A tyrosine sits between a cluster of arginines and a patch of leucine and phenylalanine side chains on ATP synthase subunit delta from Myxococcota. This largely helical surface is the target of a 65-residue minibinder.

Target sequence: MIPGSLARRYARALLQLADTPIQREIFGRDIASFVRVAATHELGKPSLMDVLDSGAYLVAERRAILQKVLERMSLDATVAKFLLFVFERGRIAGVPQIAGQYAEMSDALSGRVHAKLTSARPLPADAVNKIKAALERATGKTILIESAVDPELIGGVVTQVGSVVYDGSLKTQLGNIRNSLRG

Starting binder: MSDEEFDEAIRRLKEMYRKMNPEEREELEAYLEREIEEARRRGGGDDEDELENLDIMYFIALQMS

Predicted complex (target, then binder):
């Protein structure tokens, strides 16, 4: 783990290297892919991240391992160089934090907000689409809906938009969304 | 240094680098290398934050080429 402020600094650096929104998306995808690969391990064996962060190996050995992994993943060249840079600073174990910060910043710049709808039963697609449209009108942002079912939920839908949670009866929440539609 | 000041510093570095000819770019990179090496020799304390920022700025400059 690294300090949150340092993770933000690295994430901001990578973000500033993207010249286009498409590059910004590619960088986010690639760093997330590395995080998944680095966390993978067989039971009883160290993960790639454990090896890269281990004092039991020479830096040159760990660098060579990282370089081979990056070559096989065929990441964007800027992301590969960035990961090597983070490694050289002794911060490779902080890459999951950096990737998380990058994703938040990238989503904000793209006007994307994740909304999670939790309901006792699956919502009809029509209802989900109306909620999405209402949220998009209310926020002015693109809303990415995730639906989840929690059978233990007592009557209604819990909606989380970004960091804000709307919790109440389905009738109340739909009323709030309908009022947003009337503007 | 705030996050906003850091972002502005990086933005200005990129603007400067784009306007420089190859000789000027080499001079900037050499300057940053010297500042990083001097910060490492001083060690610890307040210089650790400066070293991190300098390292990041140098990395950014190298990607601009």
């Amino acid at each position: 783990m690294i300090p949150g402020s340092l993770a933000r600094r690295y994430a901001r650096a990578l973000l500033q290297l993207a010249d286009t929104p498409i590059q910004r998306e590619i960088f986010g995808r690639d760093i997330a892919s590395f995080v998944r690969v680095a966390a993978t391990h067989e039971l009883g064996k160290p993960s790639l991240m454990d090896v890269l962060d281990s004092g039991a190996y020479l830096v040159a050995e760990r660098r060579a391992i990282l370089q081979k992994v990056l070559e096989r993943m065929s990441l964007d060249a800027t992301v590969a160089k960035f990961l090597l840079f983070v490694f050289e600073r002794g911060r490779i174990a902080g890459v999951p934090q950096i990737a998380g910060q990058y994703a938040e910043m990238s989503d904000a710049l793209s006007g994307r907000v994740h909304a999670k709808l939790t309901s006792a039963r699956p919502l009809p697609a029509d209802a989900v689409n109306k909620i999405k449209a209402a949220l998009e009108r209310a926020t002015g942002k693109t809303i990415l809906i995730e639906s989840a079912v929690d059978p233990e939920l007592i009557g209604g839908v819990v909606t989380q938009v970004g960091s804000v949670v709307y919790d109440g009866s389905l009738k109340t929440q739909l009323g709030n969304i309908r009022n947003s539609l009337r503007g | 240094m705030s996050d906003e000041e850091f972002d502005e510093a990086i933005r200005r570095l990129k603007e400067m680098y784009r306007k420089m000819n190859p000789e000027e770019r080499e001079e900037l990179e050499a300057y940053l290398e010297r500042e990083i090496e001097e910060a490492r020799r001083r060690g610890g304390g307040d210089d650790e934050d400066e070293l991190e920022n300098l390292d990041i700025m140098y990395f950014i400059a190298l990607q601009m080429s």

All the structures and effects described here come from models, and none has been checked by experiment.

The binder's first helix lies along target Arg8, Arg9, Arg12 and Gln16, while its third helix faces target Tyr10, Leu17, Phe85 and their neighbors. Every mutation is in the binder. Each candidate is made from and compared with the baseline, the best design so far.

What happens when the starting binder receives Phe6Leu, Ile56Thr and Phe59Met?

Prediction: The candidate scores far below the baseline and has no reliable binding pose. In the baseline, Phe6 rests on target Arg9 and Arg12, Ile56 on target Arg9, Tyr10 and Phe85, and Phe59 on target Leu17, Lys81, Phe82 and Phe85. Removing two rings and making position 56 polar probably costs nonpolar packing.

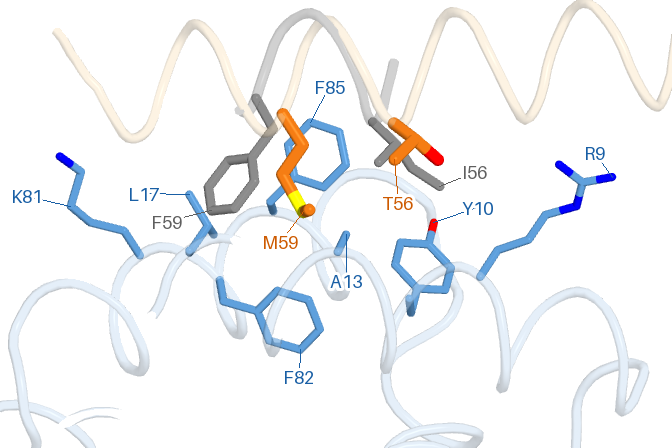
Phe59Met and Ile56Thr near target Tyr10, Leu17 and Phe85, with old side chains gray, new ones orange and target residues blue. Only one of the repeated predictions is pictured each time, with dashes for its possible hydrogen bonds; a bond that most other predictions lack is treated as absent in the text.

How does the first helix respond to Asp3Gln, Ile10Tyr and Arg18Lys?

Prediction: Predicted affinity falls steeply, and the model cannot place the binder with confidence. Gln3 lacks the charge that pairs Asp3 with target Arg8, Arg9 and Arg12, and tyrosine adds bulk where Ile10 meets target Gln16. Arg18 only grazes target Asp19. No single mutation can be blamed.

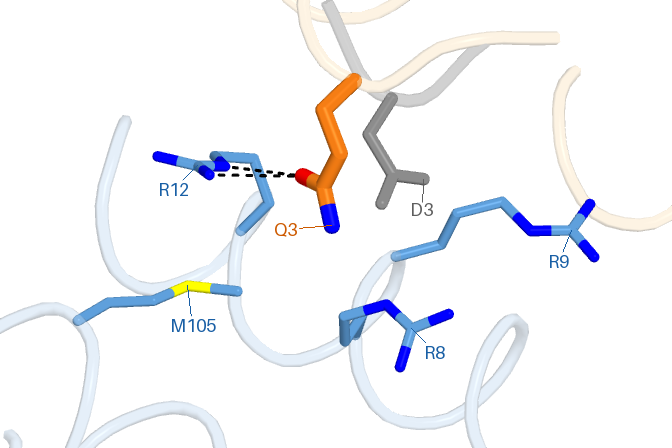
Asp3Gln beside target Arg8, Arg9 and Arg12.

What does Ile60Leu do in the third helix?

Prediction: It scores above the starting design and becomes the baseline. Both side chains pack against target Ala13 and Leu17, so leucine's shape or greater helix preference may account for the gain. Contacts also shift in the first helix, where Asp3 leaves target Arg12 and Asp7 gains a salt bridge to target Arg8.

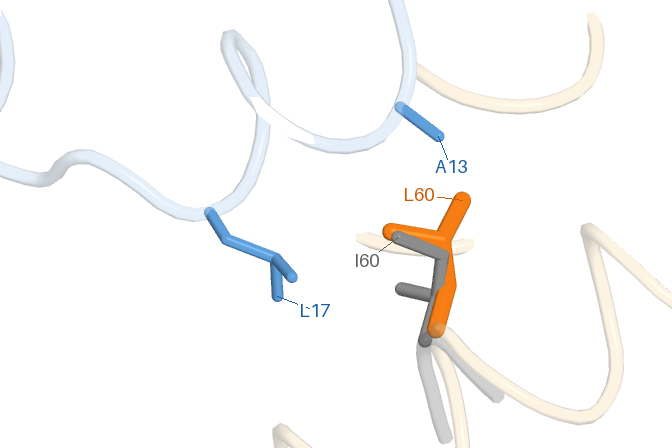
Ile60Leu with target Ala13 and Leu17.

What follows from combining Phe6Leu, Ile10Gln and Leu60Phe?

Prediction: The set is predicted to be very damaging. Leu6 still touches target Arg9, and Phe60 lies on target Gln16 and Leu17. Polar Gln10, however, trades isoleucine's packing on target Arg12 and Gln16 for target Ala13, and Asp3 loses its salt bridge to target Arg9. A less secure first helix is one possible cause.

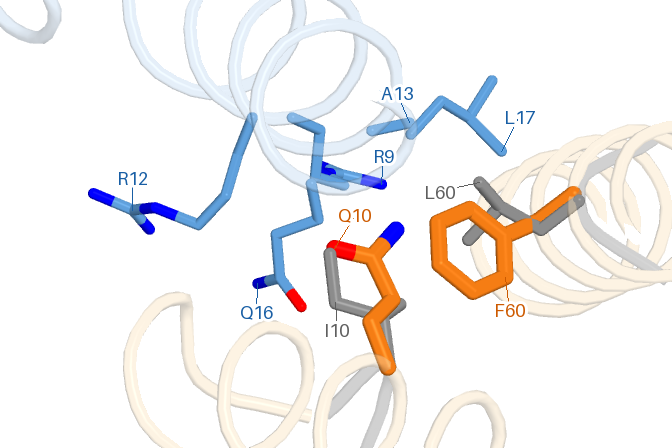
Leu60Phe and Ile10Gln near target Arg12, Ala13, Gln16 and Leu17.

How do Ser2Pro, Asp3Leu, Leu60Tyr and Gln63Arg fare?

Prediction: They score well below the baseline, without a dependable pose. Ser2 and Asp3 normally make polar contacts with target Arg9. At the other end, Tyr60 brings a hydroxyl toward nonpolar target Leu17, and Arg63 puts positive charge where glutamine packs on target Lys81. Any of these could contribute.

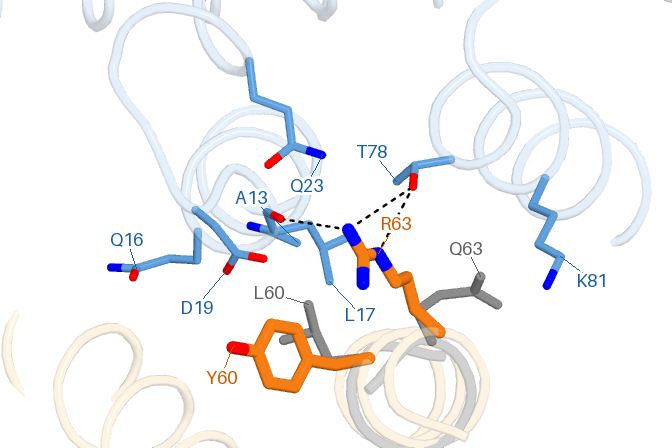
Leu60Tyr and Gln63Arg near target Ala13, Leu17 and Lys81.

What is the effect of Asp7Gln, Arg11Gln, Arg40Lys and Glu52Tyr?

Prediction: Modelled affinity drops sharply. Gln7 hydrogen-bonds to target Arg12 but cannot reproduce the salt bridges to target Arg8 and Arg12. Tyr52 packs on target Leu6 and Arg91, giving up the hydrogen bond to target Tyr10 and the salt bridge to Arg91. Positions 11 and 40 make little contact, so lost acidity is a plausible explanation.

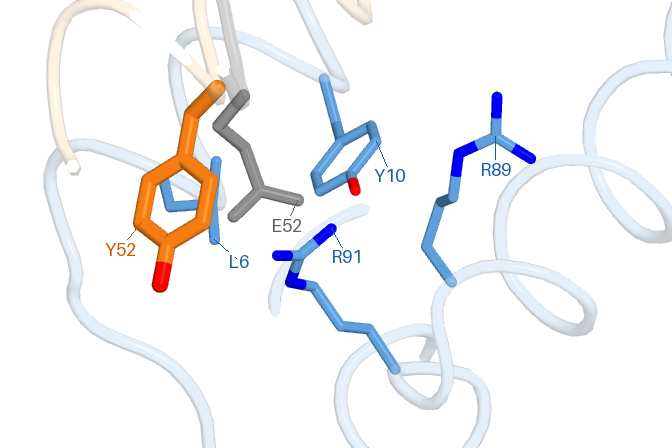
Glu52Tyr among target Leu6, Tyr10, Arg89 and Arg91.

Where do Met1Gln, Asp7Ala, Glu52Asp and Asp55His leave the design?

Prediction: They are predicted to be tolerated, with no clear gain, so the baseline stays. Gln1 loses a backbone hydrogen bond to target Arg9, while Ala7 and His55 keep packing contacts but lose salt bridges. Asp52 may compensate, since it retains the hydrogen bond to target Tyr10 and pairs with both target Arg89 and Arg91.

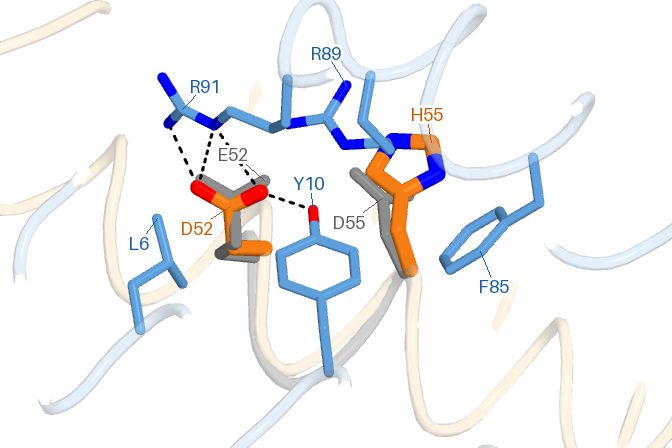
Glu52Asp and Asp55His with target Tyr10, Phe85, Arg89 and Arg91.

What comes of Lys14Ser, Arg18Lys and Phe59Leu?

Prediction: The candidate scores about level with the baseline and is not kept. Ser14 still hydrogen-bonds to target Gln16, though positions 14 and 18 both lose salt bridges to target Asp19. Leu59 keeps target Phe82 and Phe85 and exchanges Leu17 and Lys81 for Tyr10. In this setting, a smaller hydrophobic side chain appears sufficient.

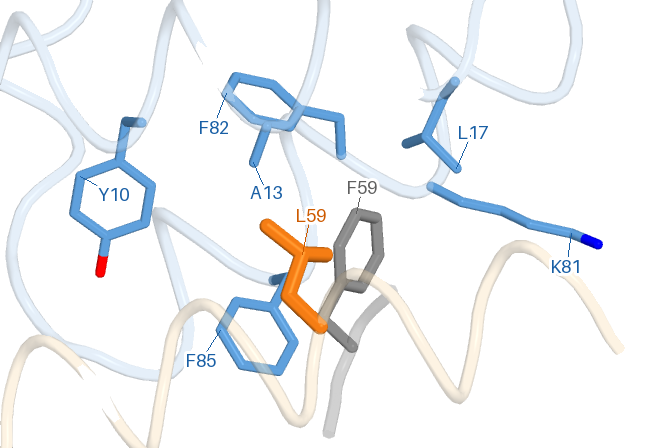
Phe59Leu near target Tyr10, Leu17, Phe82 and Phe85.

How does the binder take Phe6Leu, Lys14Leu and Phe59Trp?

Prediction: Expected affinity falls a long way, and the pose becomes uncertain. Leu14 cannot copy lysine's polar links to target Gln16 and Asp19, and tryptophan may crowd the space by target Phe82 and Phe85. Phe6Leu again removes the ring from target Arg9, making it a recurring suspect.

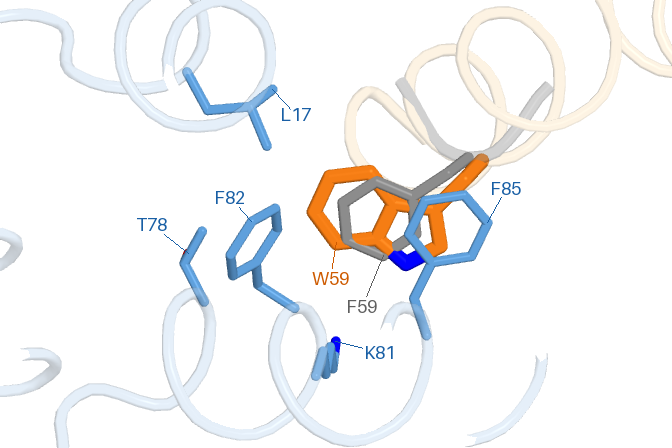
Phe59Trp near target Leu17, Lys81, Phe82 and Phe85.

What changes with Met1Trp, Asp3Glu and Asp7Gln?

Prediction: This trio scores far below the baseline. Trp1 finds no lasting partner, Glu3 pairs with target Arg8 instead of Arg9, and Gln7 packs on target Arg12 without salt bridges. Because a candidate with Ala7 is tolerated, losing that charge seems an incomplete explanation. Target Arg9 loses contact with binder positions 1, 3 and 56, which may matter more.

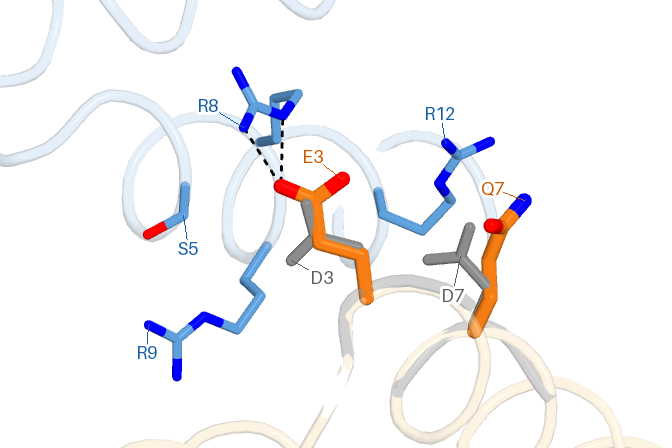
Asp3Glu and Asp7Gln with target Arg8, Arg9 and Arg12.

What do Phe6Tyr, Glu52Pro and Gln63Leu do together?

Prediction: They are predicted to be severely damaging, and no convincing pose emerges. Proline removes the acid serving target Tyr10 and Arg91 and may distort the third helix. The added hydroxyl near target Arg9 and the leucine near target Leu17 and Lys81 cannot be judged separately.

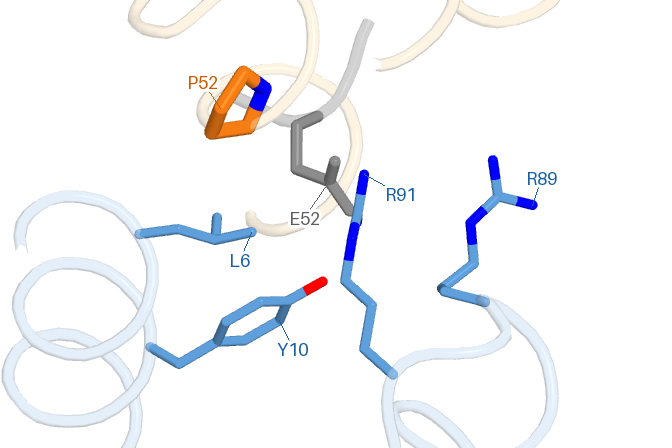
Glu52Pro near target Leu6, Tyr10 and Arg91.

How does Ile56Val alone compare with the baseline?

Prediction: Predicted affinity falls markedly, leaving the binder's placement in doubt. Ile56 fits among target Arg9, Tyr10 and Phe85. Valine is just as much a nonpolar residue but is one carbon smaller, suggesting that this position depends on reach and close fit. That could also help explain the earlier result with similarly sized threonine.

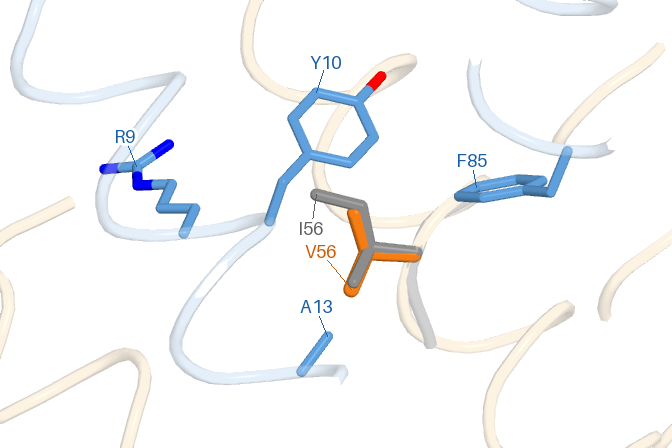
Ile56Val among target Arg9, Tyr10, Ala13 and Phe85.

And Asn53Gln alone?

Prediction: It scores below the baseline. Asn53 hydrogen-bonds to target Arg9, whereas Gln53 hardly reaches a contact with it. The amide group is the same, so the longer side chain probably presents it in a less suitable position.

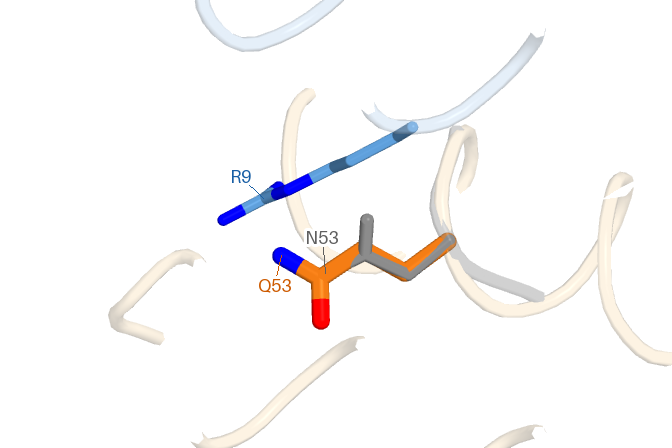
Asn53Gln beside target Arg9.

What happens with Leu60Phe, Gln63Ala and Met64Leu?

Prediction: Computed affinity rises, and this candidate becomes the baseline. Phe60 covers target Gln16 as well as Ala13 and Leu17. Ala63 loses target Lys81 but stays on Leu17, where Leu64 now packs more fully than methionine. Better burial of target Leu17 may outweigh the lost hydrogen bond from Glu52 to target Tyr10. Phe60's earlier poor showing thus seems to depend on its companion mutations.

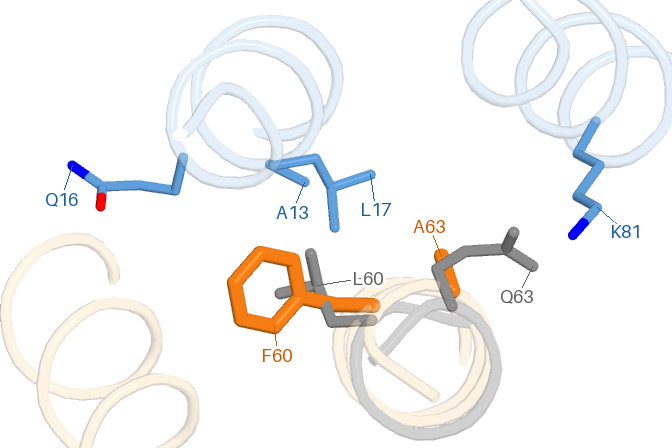
Leu60Phe and Gln63Ala with target Ala13, Gln16, Leu17 and Lys81.

What is the result of Phe6Tyr, Ile56Asp, Phe59Gln and Phe60Gln?

Prediction: The candidate scores far lower and lacks a trustworthy pose. Phe6 gains a hydroxyl near target Arg9 and Arg12, while the hydrophobic residues covering target Tyr10, Leu17 and Phe85 become polar or charged. Burying such groups without hydrogen-bond partners is likely to be costly.

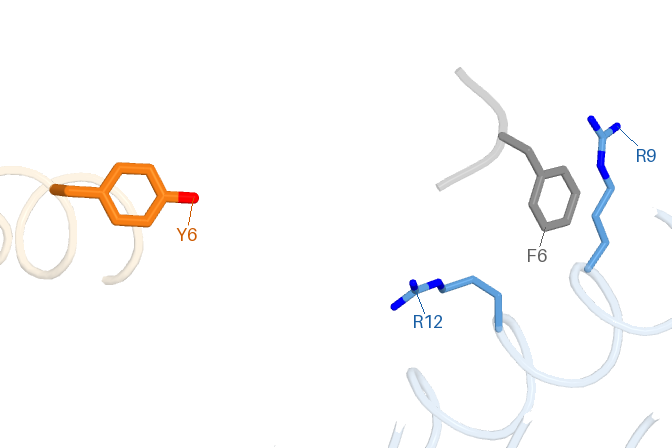
Phe6Tyr beside target Arg9 and Arg12, with the variant laid onto the earlier design's pose.

How do Asp3Pro, Asn53Glu, Phe59Leu and Leu64Phe perform?

Prediction: The combination is predicted to be highly damaging, with no well-defined pose. Pro3 cannot form salt bridges to target Arg8 and Arg9, Glu53 lengthens the side chain facing Arg9 as glutamine does, and Phe64 adds bulk by target Leu17. Leu59 is tolerated in an earlier setting, but its share here is unknown.

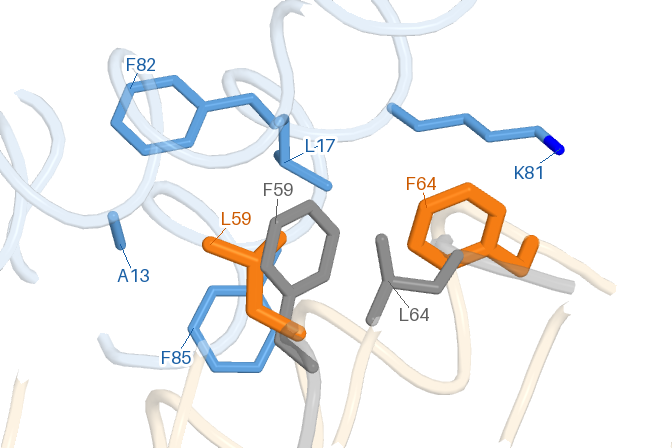
Phe59Leu and Leu64Phe near target Leu17, Phe82 and Phe85.

What do Asp3Gln, Asp55Ala, Met57Phe and Ala61Val bring?

Prediction: The set is predicted to be advantageous and is carried forward. Gln3 still packs on target Arg8, and Ala55 on target Phe85 and Arg89, but both lose salt bridges. Meanwhile, Asp49 pairs with target Arg9, and Glu52 regains its hydrogen bond to target Tyr10. Phe57 and Val61 make no persistent target contact, so the contacts cannot explain any part they play.

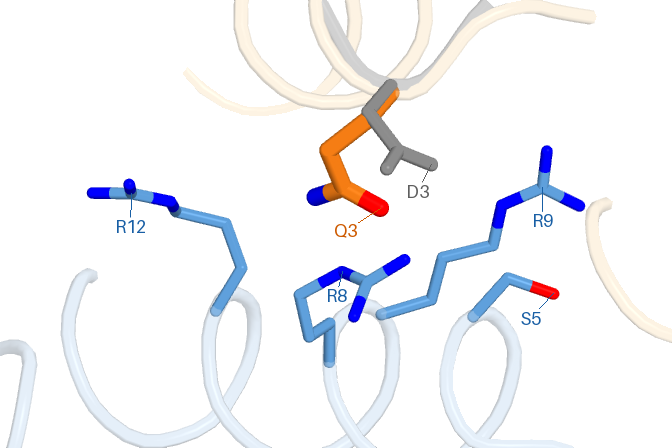
Asp3Gln near target Ser5, Arg8, Arg9 and Arg12.

This last candidate is the best overall, scoring far above the start with a confidently modelled interface. It carries Asp3Gln, Asp55Ala, Met57Phe, Ile60Phe, Ala61Val, Gln63Ala and Met64Leu.

Final binder: MSQEEFDEAIRRLKEMYRKMNPEEREELEAYLEREIEEARRRGGGDDEDELENLAIFYFFVLALS

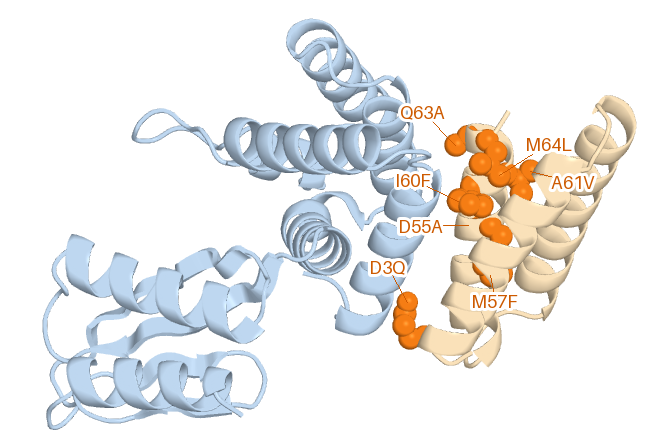
The final complex, with the target pale blue, the binder pale orange and side chains that differ from the start as orange spheres.

The predictions favor a hydrophobic third helix, with isoleucine at binder position 56 against target Tyr10 and Phe85, phenylalanine or possibly leucine at 59, and Phe60, Ala63 and Leu64 around target Leu17. Beside these, they favor asparagine at 53 for target Arg9 and an acid at 52 for target Tyr10, Arg89 and Arg91. Binder Asp7 and Asp49 complement target Arg12 and Arg9, while acids at 3 and 55 appear dispensable.

In the first helix, the models favor keeping Phe6 and Ile10, although neither is tested alone. The clearest changes to avoid are shortening Ile56 and lengthening Asn53. Evidence from combined mutations also argues against polar groups at 56, 59 and 60, and against replacing the acid at 52 with tyrosine or proline.